Researcher: A phenylalanine sits on a helix of our target, a eukaryotic UBC core domain-containing protein, at a site that mixes nonpolar and acidic side chains.

The target sequence is: MQLSYIPRNFKLLEELEKGEKGIGDGTCSYGLSNGEDIYMSDWNGTIIGPPGTIHENRIYSLKLYCDENYPNNPPTVHFISRINLPCVNQHTGKVEPSRLSCLSQWKSSNSLEDILVDLRREMANAVNKKLPQPPEGSTF

The starting minibinder is: SLEELRRRYEESRRRLEGAIELYPEQIREVEEVVRESGGLSDEEAAFYARGLAKMIRRIEYMAEKTADLRRRVREAEAQ

The two are predicted to dock like this:
């Protein structure tokens, strides 16, 4: 079944269930900020920094926001944990859509998982994997 | 405090009412999918049935929480 034809809340409920079971190899996770959010608009995300990078073993917290037109509109994404990546605004923590491929090429079949996986892939990018980072535990 | 408990009850009640009002809208969205596609396969029907069931379980949870908060407010008011 094509996800691009699924009404917003049905898609988000499927994503919620998938997030509860774990995504990727367990290096990313997401869930509702408030389990009673009937519109499922506010989400928390977590990414474990990839091995072999300066991000290794760091835990990054993010916020994702799905508006009423999700998944036609992509989520907006903010890092809470400080991270030095080209796609992340260093003053606000916002992931700039034009600088992350899944957001710049967003399709309604894409998901919250796609965003977290793509961000983790950016951390491992050859240019980024040794990029000096702010102190571990610092936040925007 | 009694004021904090009352506030939690009122918020929980408003969320429950919102969820109950939202549920028929979800039914209408499925009806629109059926109308636009000419029907659902067995797999699609199961997917939407699971989604609706999840929404009902969330409503049931909020109803139980609201009832518990109402009981706790009543008990605190009696003291």
């Amino acid at each position: 079944m094509q996800l691009s034809y699924i009404p917003r809340n049905f898609k988000l409920l499927e994503e919620l269930e998938k997030g509860e079971k774990g995504i990727g190899d367990g290096t990313c996770s997401y869930g509702l900020s408030n389990g009673e959010d009937i519109y499922m608009s506010d989400w928390n995300g977590t990414i474990i920094g990839p091995p072999g990078t300066i991000h290794e073993n760091r835990i990054y917290s993010l916020k994702l926001y799905c508006d009423e037109n999700y998944p036609n509109n992509p989520p907006t994404v903010h890092f809470i944990s400080r991270i030095n990546l080209p796609c992340v605004n260093q003053h606000t923590g916002k992931v700039e859509p034009s600088r992350l491929s899944c957001l710049s090429q967003w399709k309604s079949s894409n998901s919250l998982e796609d965003i977290l996986v793509d961000l983790r892939r950016e951390m491992a990018n050859a240019v980024n994997k040794k990029l000096p980072q702010p102190p571990e535990g610092s936040t925007f | 405090s009694l004021e904090e408990l009352r506030r939690r009850y009122e918020e929980s009640r408003r969320r429950l009412e919102g969820a109950i009002e939202l549920y028929p809208e979800q039914i209408r969205e499925v009806e629109e999918v059926v109308r636009e596609s000419g029907g659902l396969s067995d797999e699609e029907a199961a997917f939407y049935a699971r989604g609706l069931a999840k929404m009902i379980r969330r409503i049931e949870y909020m109803a139980e929480k609201t009832a518990d908060l109402r009981r706790r407010v009543r008990e605190a008011e009696a003291q």

How are its variants judged?

Modeller: Every structure and binding outcome here comes from computation, with nothing measured. Each variant mutates the best design so far and is compared with it.

Researcher: What comes of L to I at position 22 and Q to M at position 26 in the binder's first helix, with K to M at position 54 in its second?

Modeller: Computed binding goes up, and all three carry forward. I22 keeps the leucine's contacts with target I38 and Y39, while M26 adds target L13 to N9 and F10. M54 gives up salt bridges to target E14 and E17 but lies against L13 and E17, and binder M55 loosens its hold. Nonpolar cover around L13 may help, though no single mutation can take the credit.

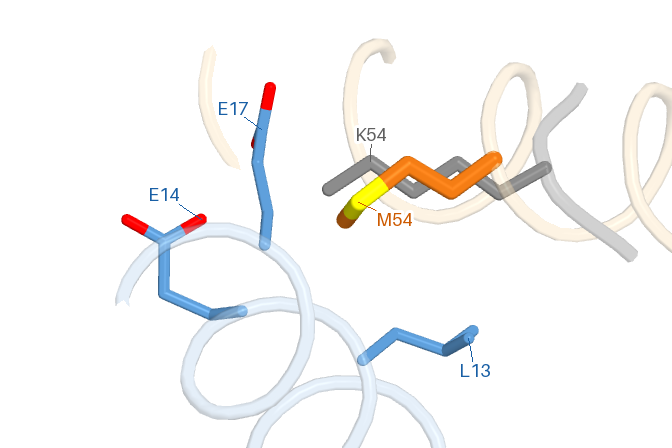
K to M at position 54, with the old side chain gray, the new one orange, and target L13, E14 and E17 blue. The close-ups each come from a single predicted structure, whose polar contacts are dashed; the description keeps to bonds found in a majority of the models.

Researcher: And R to S at position 58, in the second helix?

Modeller: A predicted loss. The arginine hydrogen bonds to the target backbone at G35 and D37 and touches M40. Serine, probably too short to reach that loop, makes no lasting contact.

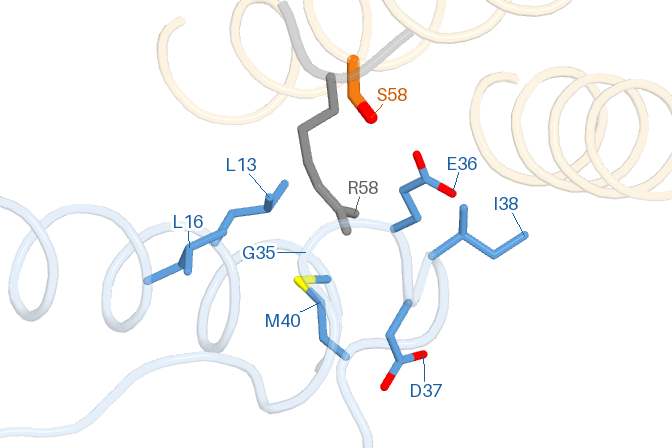
R to S at position 58, with target G35, D37 and M40.

Researcher: How about E to D at position 29, in the first helix?

Modeller: The modelled interaction gets stronger, so D29 joins the best design so far. Both the longer and the shorter acid rest against target P7, and binder R50 loses a salt bridge to target E14. These contacts don't explain the gain.

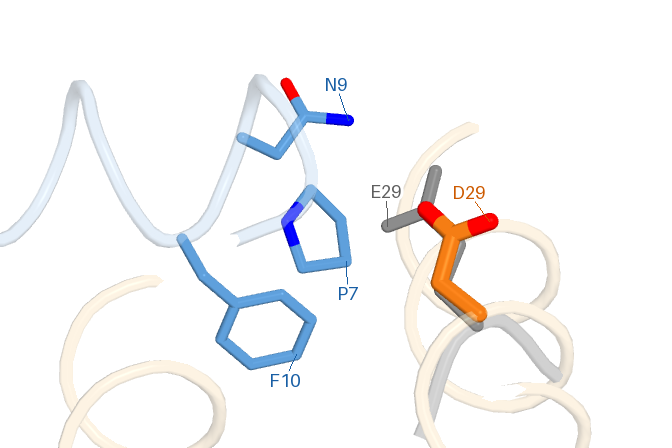
E to D at position 29, with target P7, N9 and F10.

Researcher: What about I to M at position 22, F to K at position 47 and M to F at position 62?

Modeller: That variant ranks lower. F47, in the second helix, nestles among target M1, L3, I6, F10 and E14, whereas lysine only grazes I6 and E14. M22 adds target N9 and F62 adds target E36, but binder R58 loses its bond to target G35. Taking the ring out of a largely nonpolar patch is a plausible cost, though it isn't isolated.

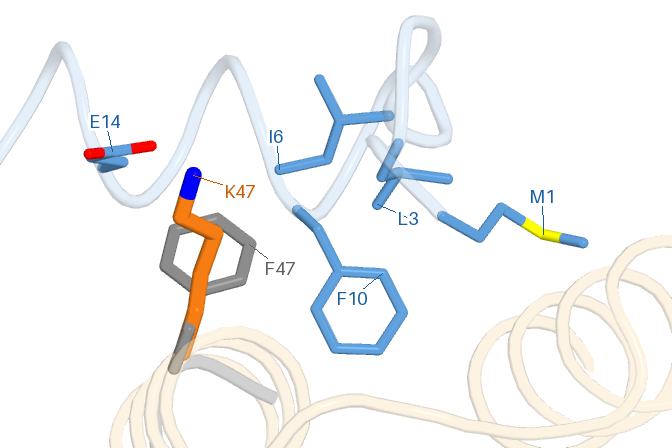
F to K at position 47, with target M1, L3, I6, F10 and E14.

Researcher: Take E to Q at position 25 with R to F at position 58.

Modeller: Computed binding stays about level, and neither is kept. Position 25 has no settled contact either way. F58 trades the backbone hydrogen bonds for contact with target E36 and I38, and binder Y61 gains a hydrogen bond to E36. The new interactions may offset the lost ones.

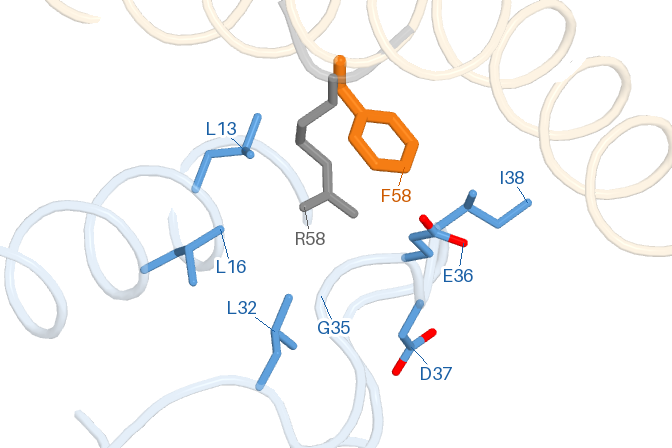
R to F at position 58, with target G35, E36, D37 and I38.

Researcher: What happens with G to M at position 51 and M to Y at position 62, both in the second helix?

Modeller: Computed binding goes down sharply. Glycine only brushes target F10 and L13, while methionine presses against both and E14. Y62 loses target I38, and the binder's R15 salt bridge to target E36 and R58 bond to target G35 disappear, although binder R14 picks up E36. Added bulk at either position may disturb how the helix sits.

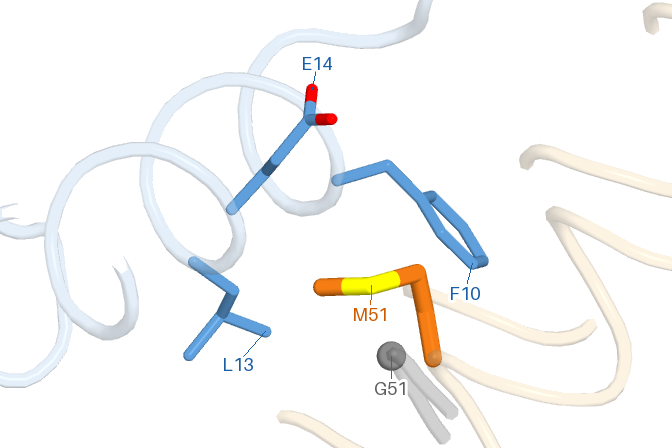
G to M at position 51, with target F10, L13 and E14.

Researcher: And F to V at position 47 with K to E at position 65?

Modeller: The modelled interaction gets weaker. Of the ring's partners, valine keeps only target E14. Further along the second helix, the salt bridge from K65 to target E36 gives way to neighbouring negative charges. Lost packing and repulsion could both contribute.

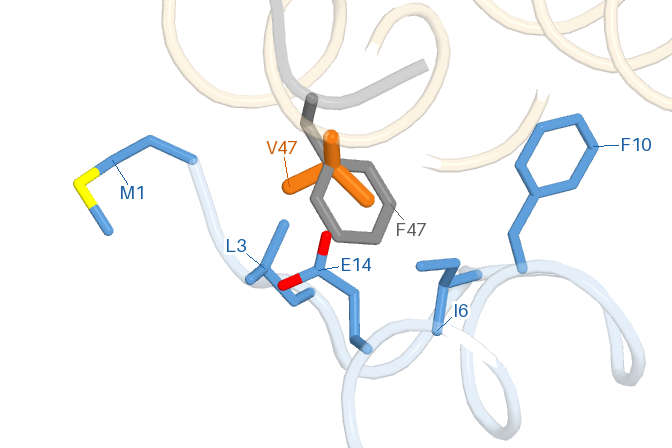
F to V at position 47, with target L3, I6, F10 and E14.

Researcher: How does R to P at position 58 fare?

Modeller: It ranks lower. Proline touches target I38 but cannot donate the arginine's hydrogen bonds, and it may strain the helix. Binder A19 and M55 also gain contact with I38, while R15 and K65 each loosen their grip on target E36.

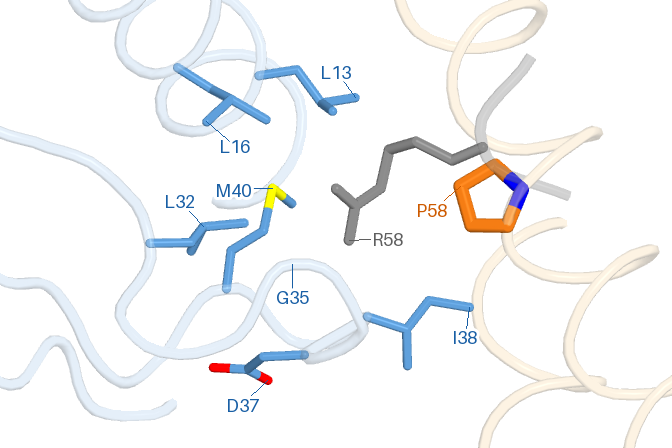
R to P at position 58, with target G35, D37 and I38.

Researcher: What of V to Q at position 33, in the first helix?

Modeller: Computed binding goes down. Valine sits against target P7, while glutamine leaves it and merely skims target Y5. A compact nonpolar side chain probably suits the proline ring better than a flexible amide.

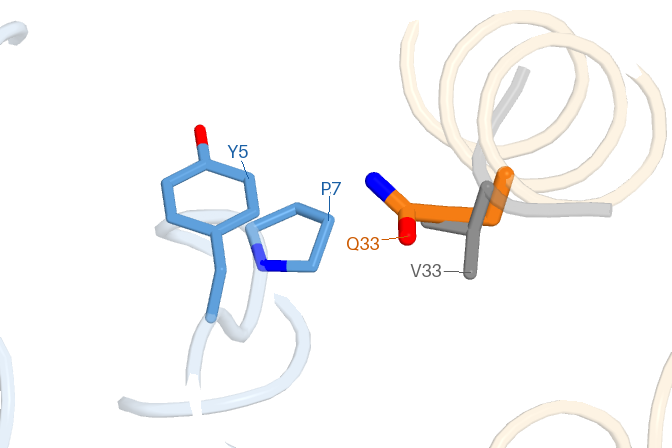
V to Q at position 33, with target Y5 and P7.

Researcher: And M to H at position 26?

Modeller: A large predicted loss. Histidine meets target N9 and F10, just as methionine does in the best design so far, so the contacts alone don't account for it. A rigid, more polar ring may fit beside F10 less comfortably than a flexible nonpolar chain.

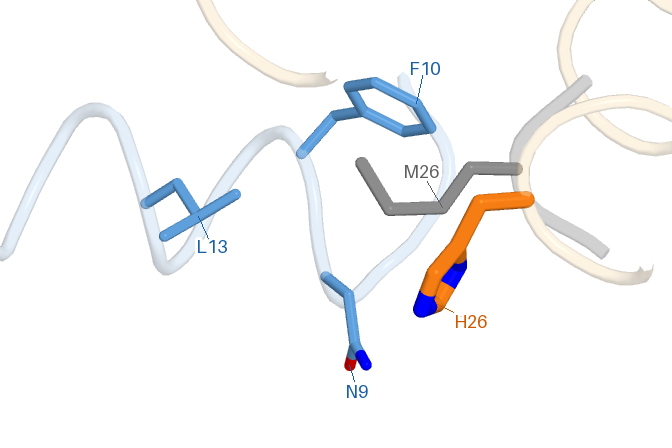
M to H at position 26, with target N9, F10 and L13.

Researcher: Consider E to Y at position 44 with F to N at position 47, in the second helix.

Modeller: The modelled interaction gets much weaker. E44 touches target L3, but tyrosine finds no stable partner. The small, polar N47 hardly reaches target F10 and E14. Together they seem to release the target's N-terminal stretch.

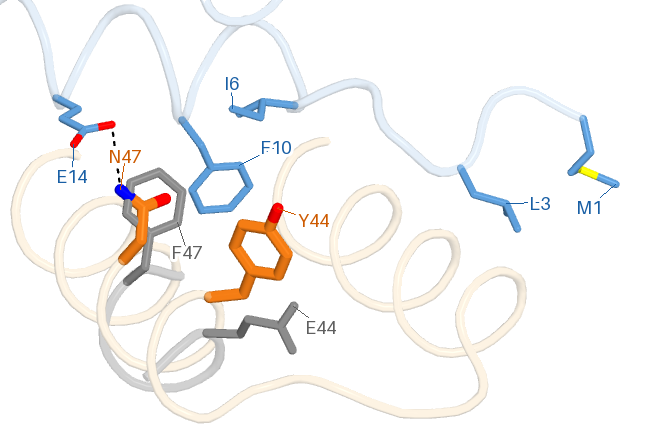
F to N at position 47 and E to Y at position 44, with target M1, L3, I6 and F10.

Researcher: What about I to L at position 22 and M to L at position 55?

Modeller: This pair ranks lower. L22 keeps target Y39 but loses I38, while position 55, in the second helix, has only glancing contact with target L13 either way. Isoleucine's branching may fit better here, but L22 does reach I38 in the starting design, so the cause is uncertain.

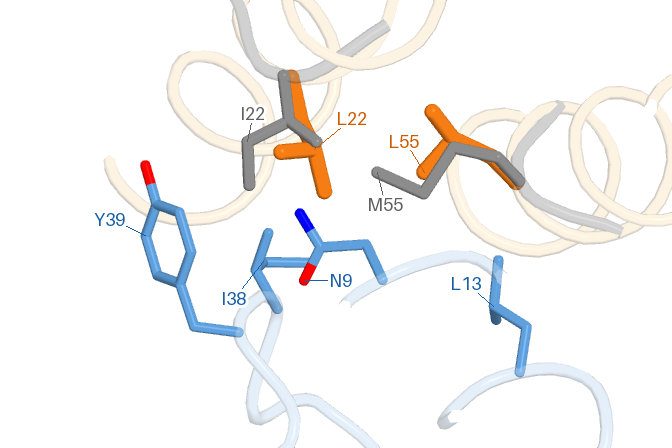
I to L at position 22 and M to L at position 55, with target L13, I38 and Y39.

Researcher: Suppose I to L at position 22 comes with M to K at position 54 and R to L at position 58.

Modeller: Computed binding goes down a long way. K54 restores the salt bridges to target E14 and E17, but L22 again loses target I38, and L58 touches I38 in place of bonding to the loop backbone. The recovered charge pairs apparently do not make up for the rest.

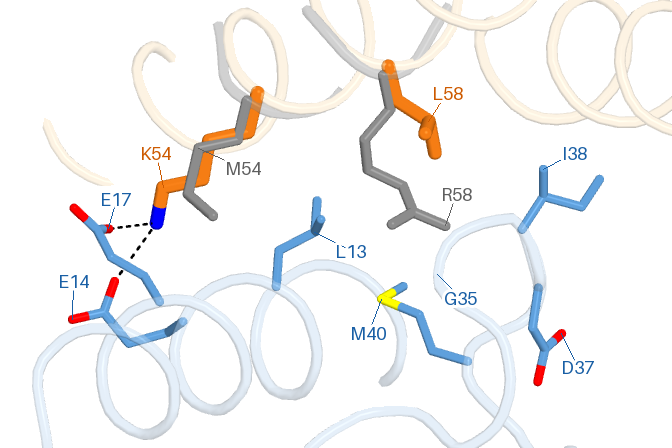
R to L at position 58 and M to K at position 54, with target E14, E17, G35, D37 and I38.

Researcher: And M to Q at position 26 with M to Y at position 62?

Modeller: The predicted loss is large. The methionines contact target N9 and F10, and target I38, respectively. The variant cannot be placed reliably on the target, so its new contacts are unknown.

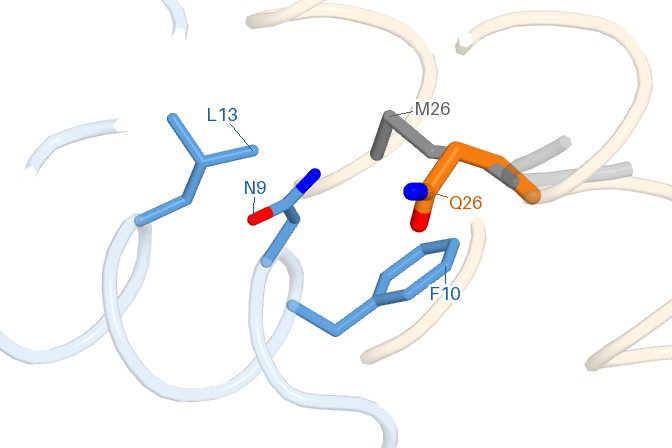
M to Q at position 26, with target N9, F10 and L13.

Researcher: What follows from D to F at position 29, F to N at position 47 and G to K at position 51?

Modeller: The variant ranks far lower. F29 extends from target P7 to I6 and F10, and K51 forms salt bridges to target E14 and E17. Yet N47 abandons the nonpolar patch, and binder V33 and Y48 lose P7. The larger side chains may gain their contacts at their neighbours' expense.

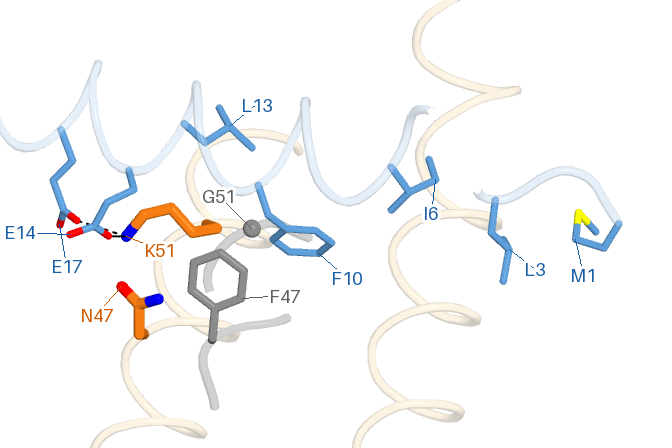
G to K at position 51 and F to N at position 47, with target F10, L13, E14 and E17.

Researcher: How about R to H at position 15, R to H at position 50 and R to N at position 58?

Modeller: The modelled interaction is essentially unchanged, and none carries forward. H15, in the first helix, loses the salt bridge to target E36. H50 swaps a salt bridge to target E17 for a hydrogen bond and avoids the arginine's like-charge encounter with target K21. N58 lets go of the loop. Relief of repulsion might compensate, but the contacts don't fully explain the tie.

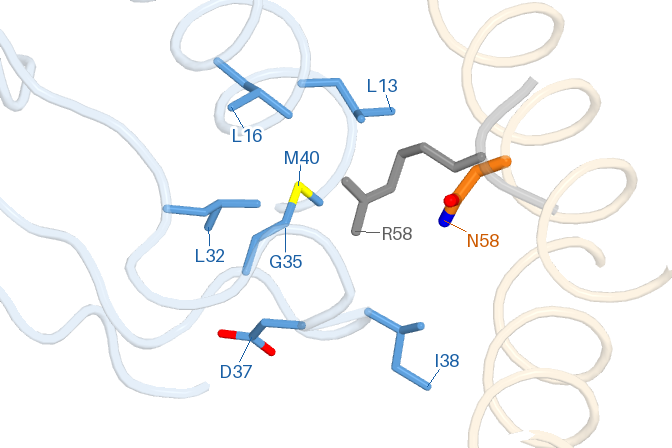
R to N at position 58, with target G35, D37 and M40.

Researcher: And Y to F at position 48 with M to L at position 62, in the second helix?

Modeller: A predicted gain, and both are kept. F48 retains target P7 and F10 and adds L3. Position 62 shifts from target I38 to E36, to which binder Y61 gains a hydrogen bond. Dropping the hydroxyl may suit the ring's nonpolar surroundings, though either mutation could be responsible.

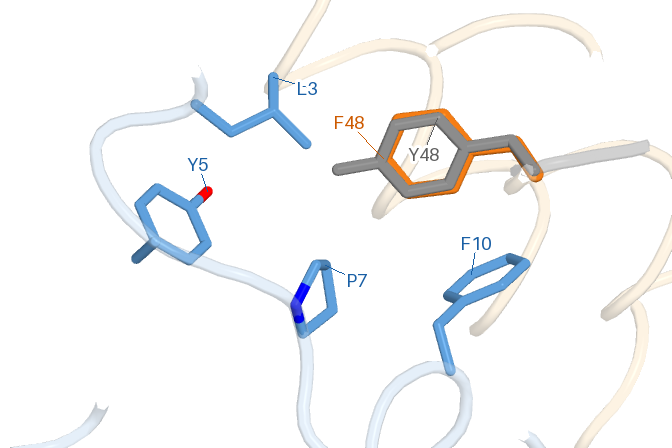
Y to F at position 48, with target L3, P7 and F10.

Researcher: Which design comes out best overall?

Modeller: That one, which carries I22, M26, D29, F48, M54 and L62. It ranks far higher than the start in computed binding, and its interface is predicted with confidence.

Its sequence is: SLEELRRRYEESRRRLEGAIEIYPEMIRDVEEVVRESGGLSDEEAAFFARGLAMMIRRIEYLAEKTADLRRRVREAEAQ

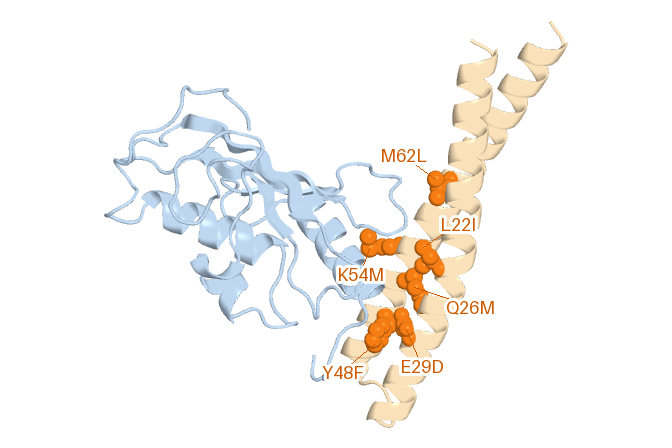
The whole final complex, with the target pale blue, the binder pale orange, and side chains that differ from the start as orange spheres.

Researcher: So what does this target want from a binder?

Modeller: The predictions favor nonpolar cover around target F10 and the N-terminal stretch: aromatic rings at binder positions 47 and 48, flexible methionine at 26, and V30 and L52 alongside. Beside target P7, they favor valine at 33 and the shorter acid at 29. Binder M54 covers target L13 and E17, and binder I22 meets target I38 and Y39.

At the acidic loop, the favored design surrounds target E36 with positive R15 and K65, hydrogen-bonding Y61 and nonpolar L62. Binder R58 bonds to the loop backbone and is preferred to serine or proline, although phenylalanine and asparagine hold level alongside other mutations.

The predictions argue against histidine at 26 and glutamine at 33. On the evidence of combined mutations only, they also discourage losing the ring at 47, bulk in place of G51, tyrosine at 62 and a negative charge at 65.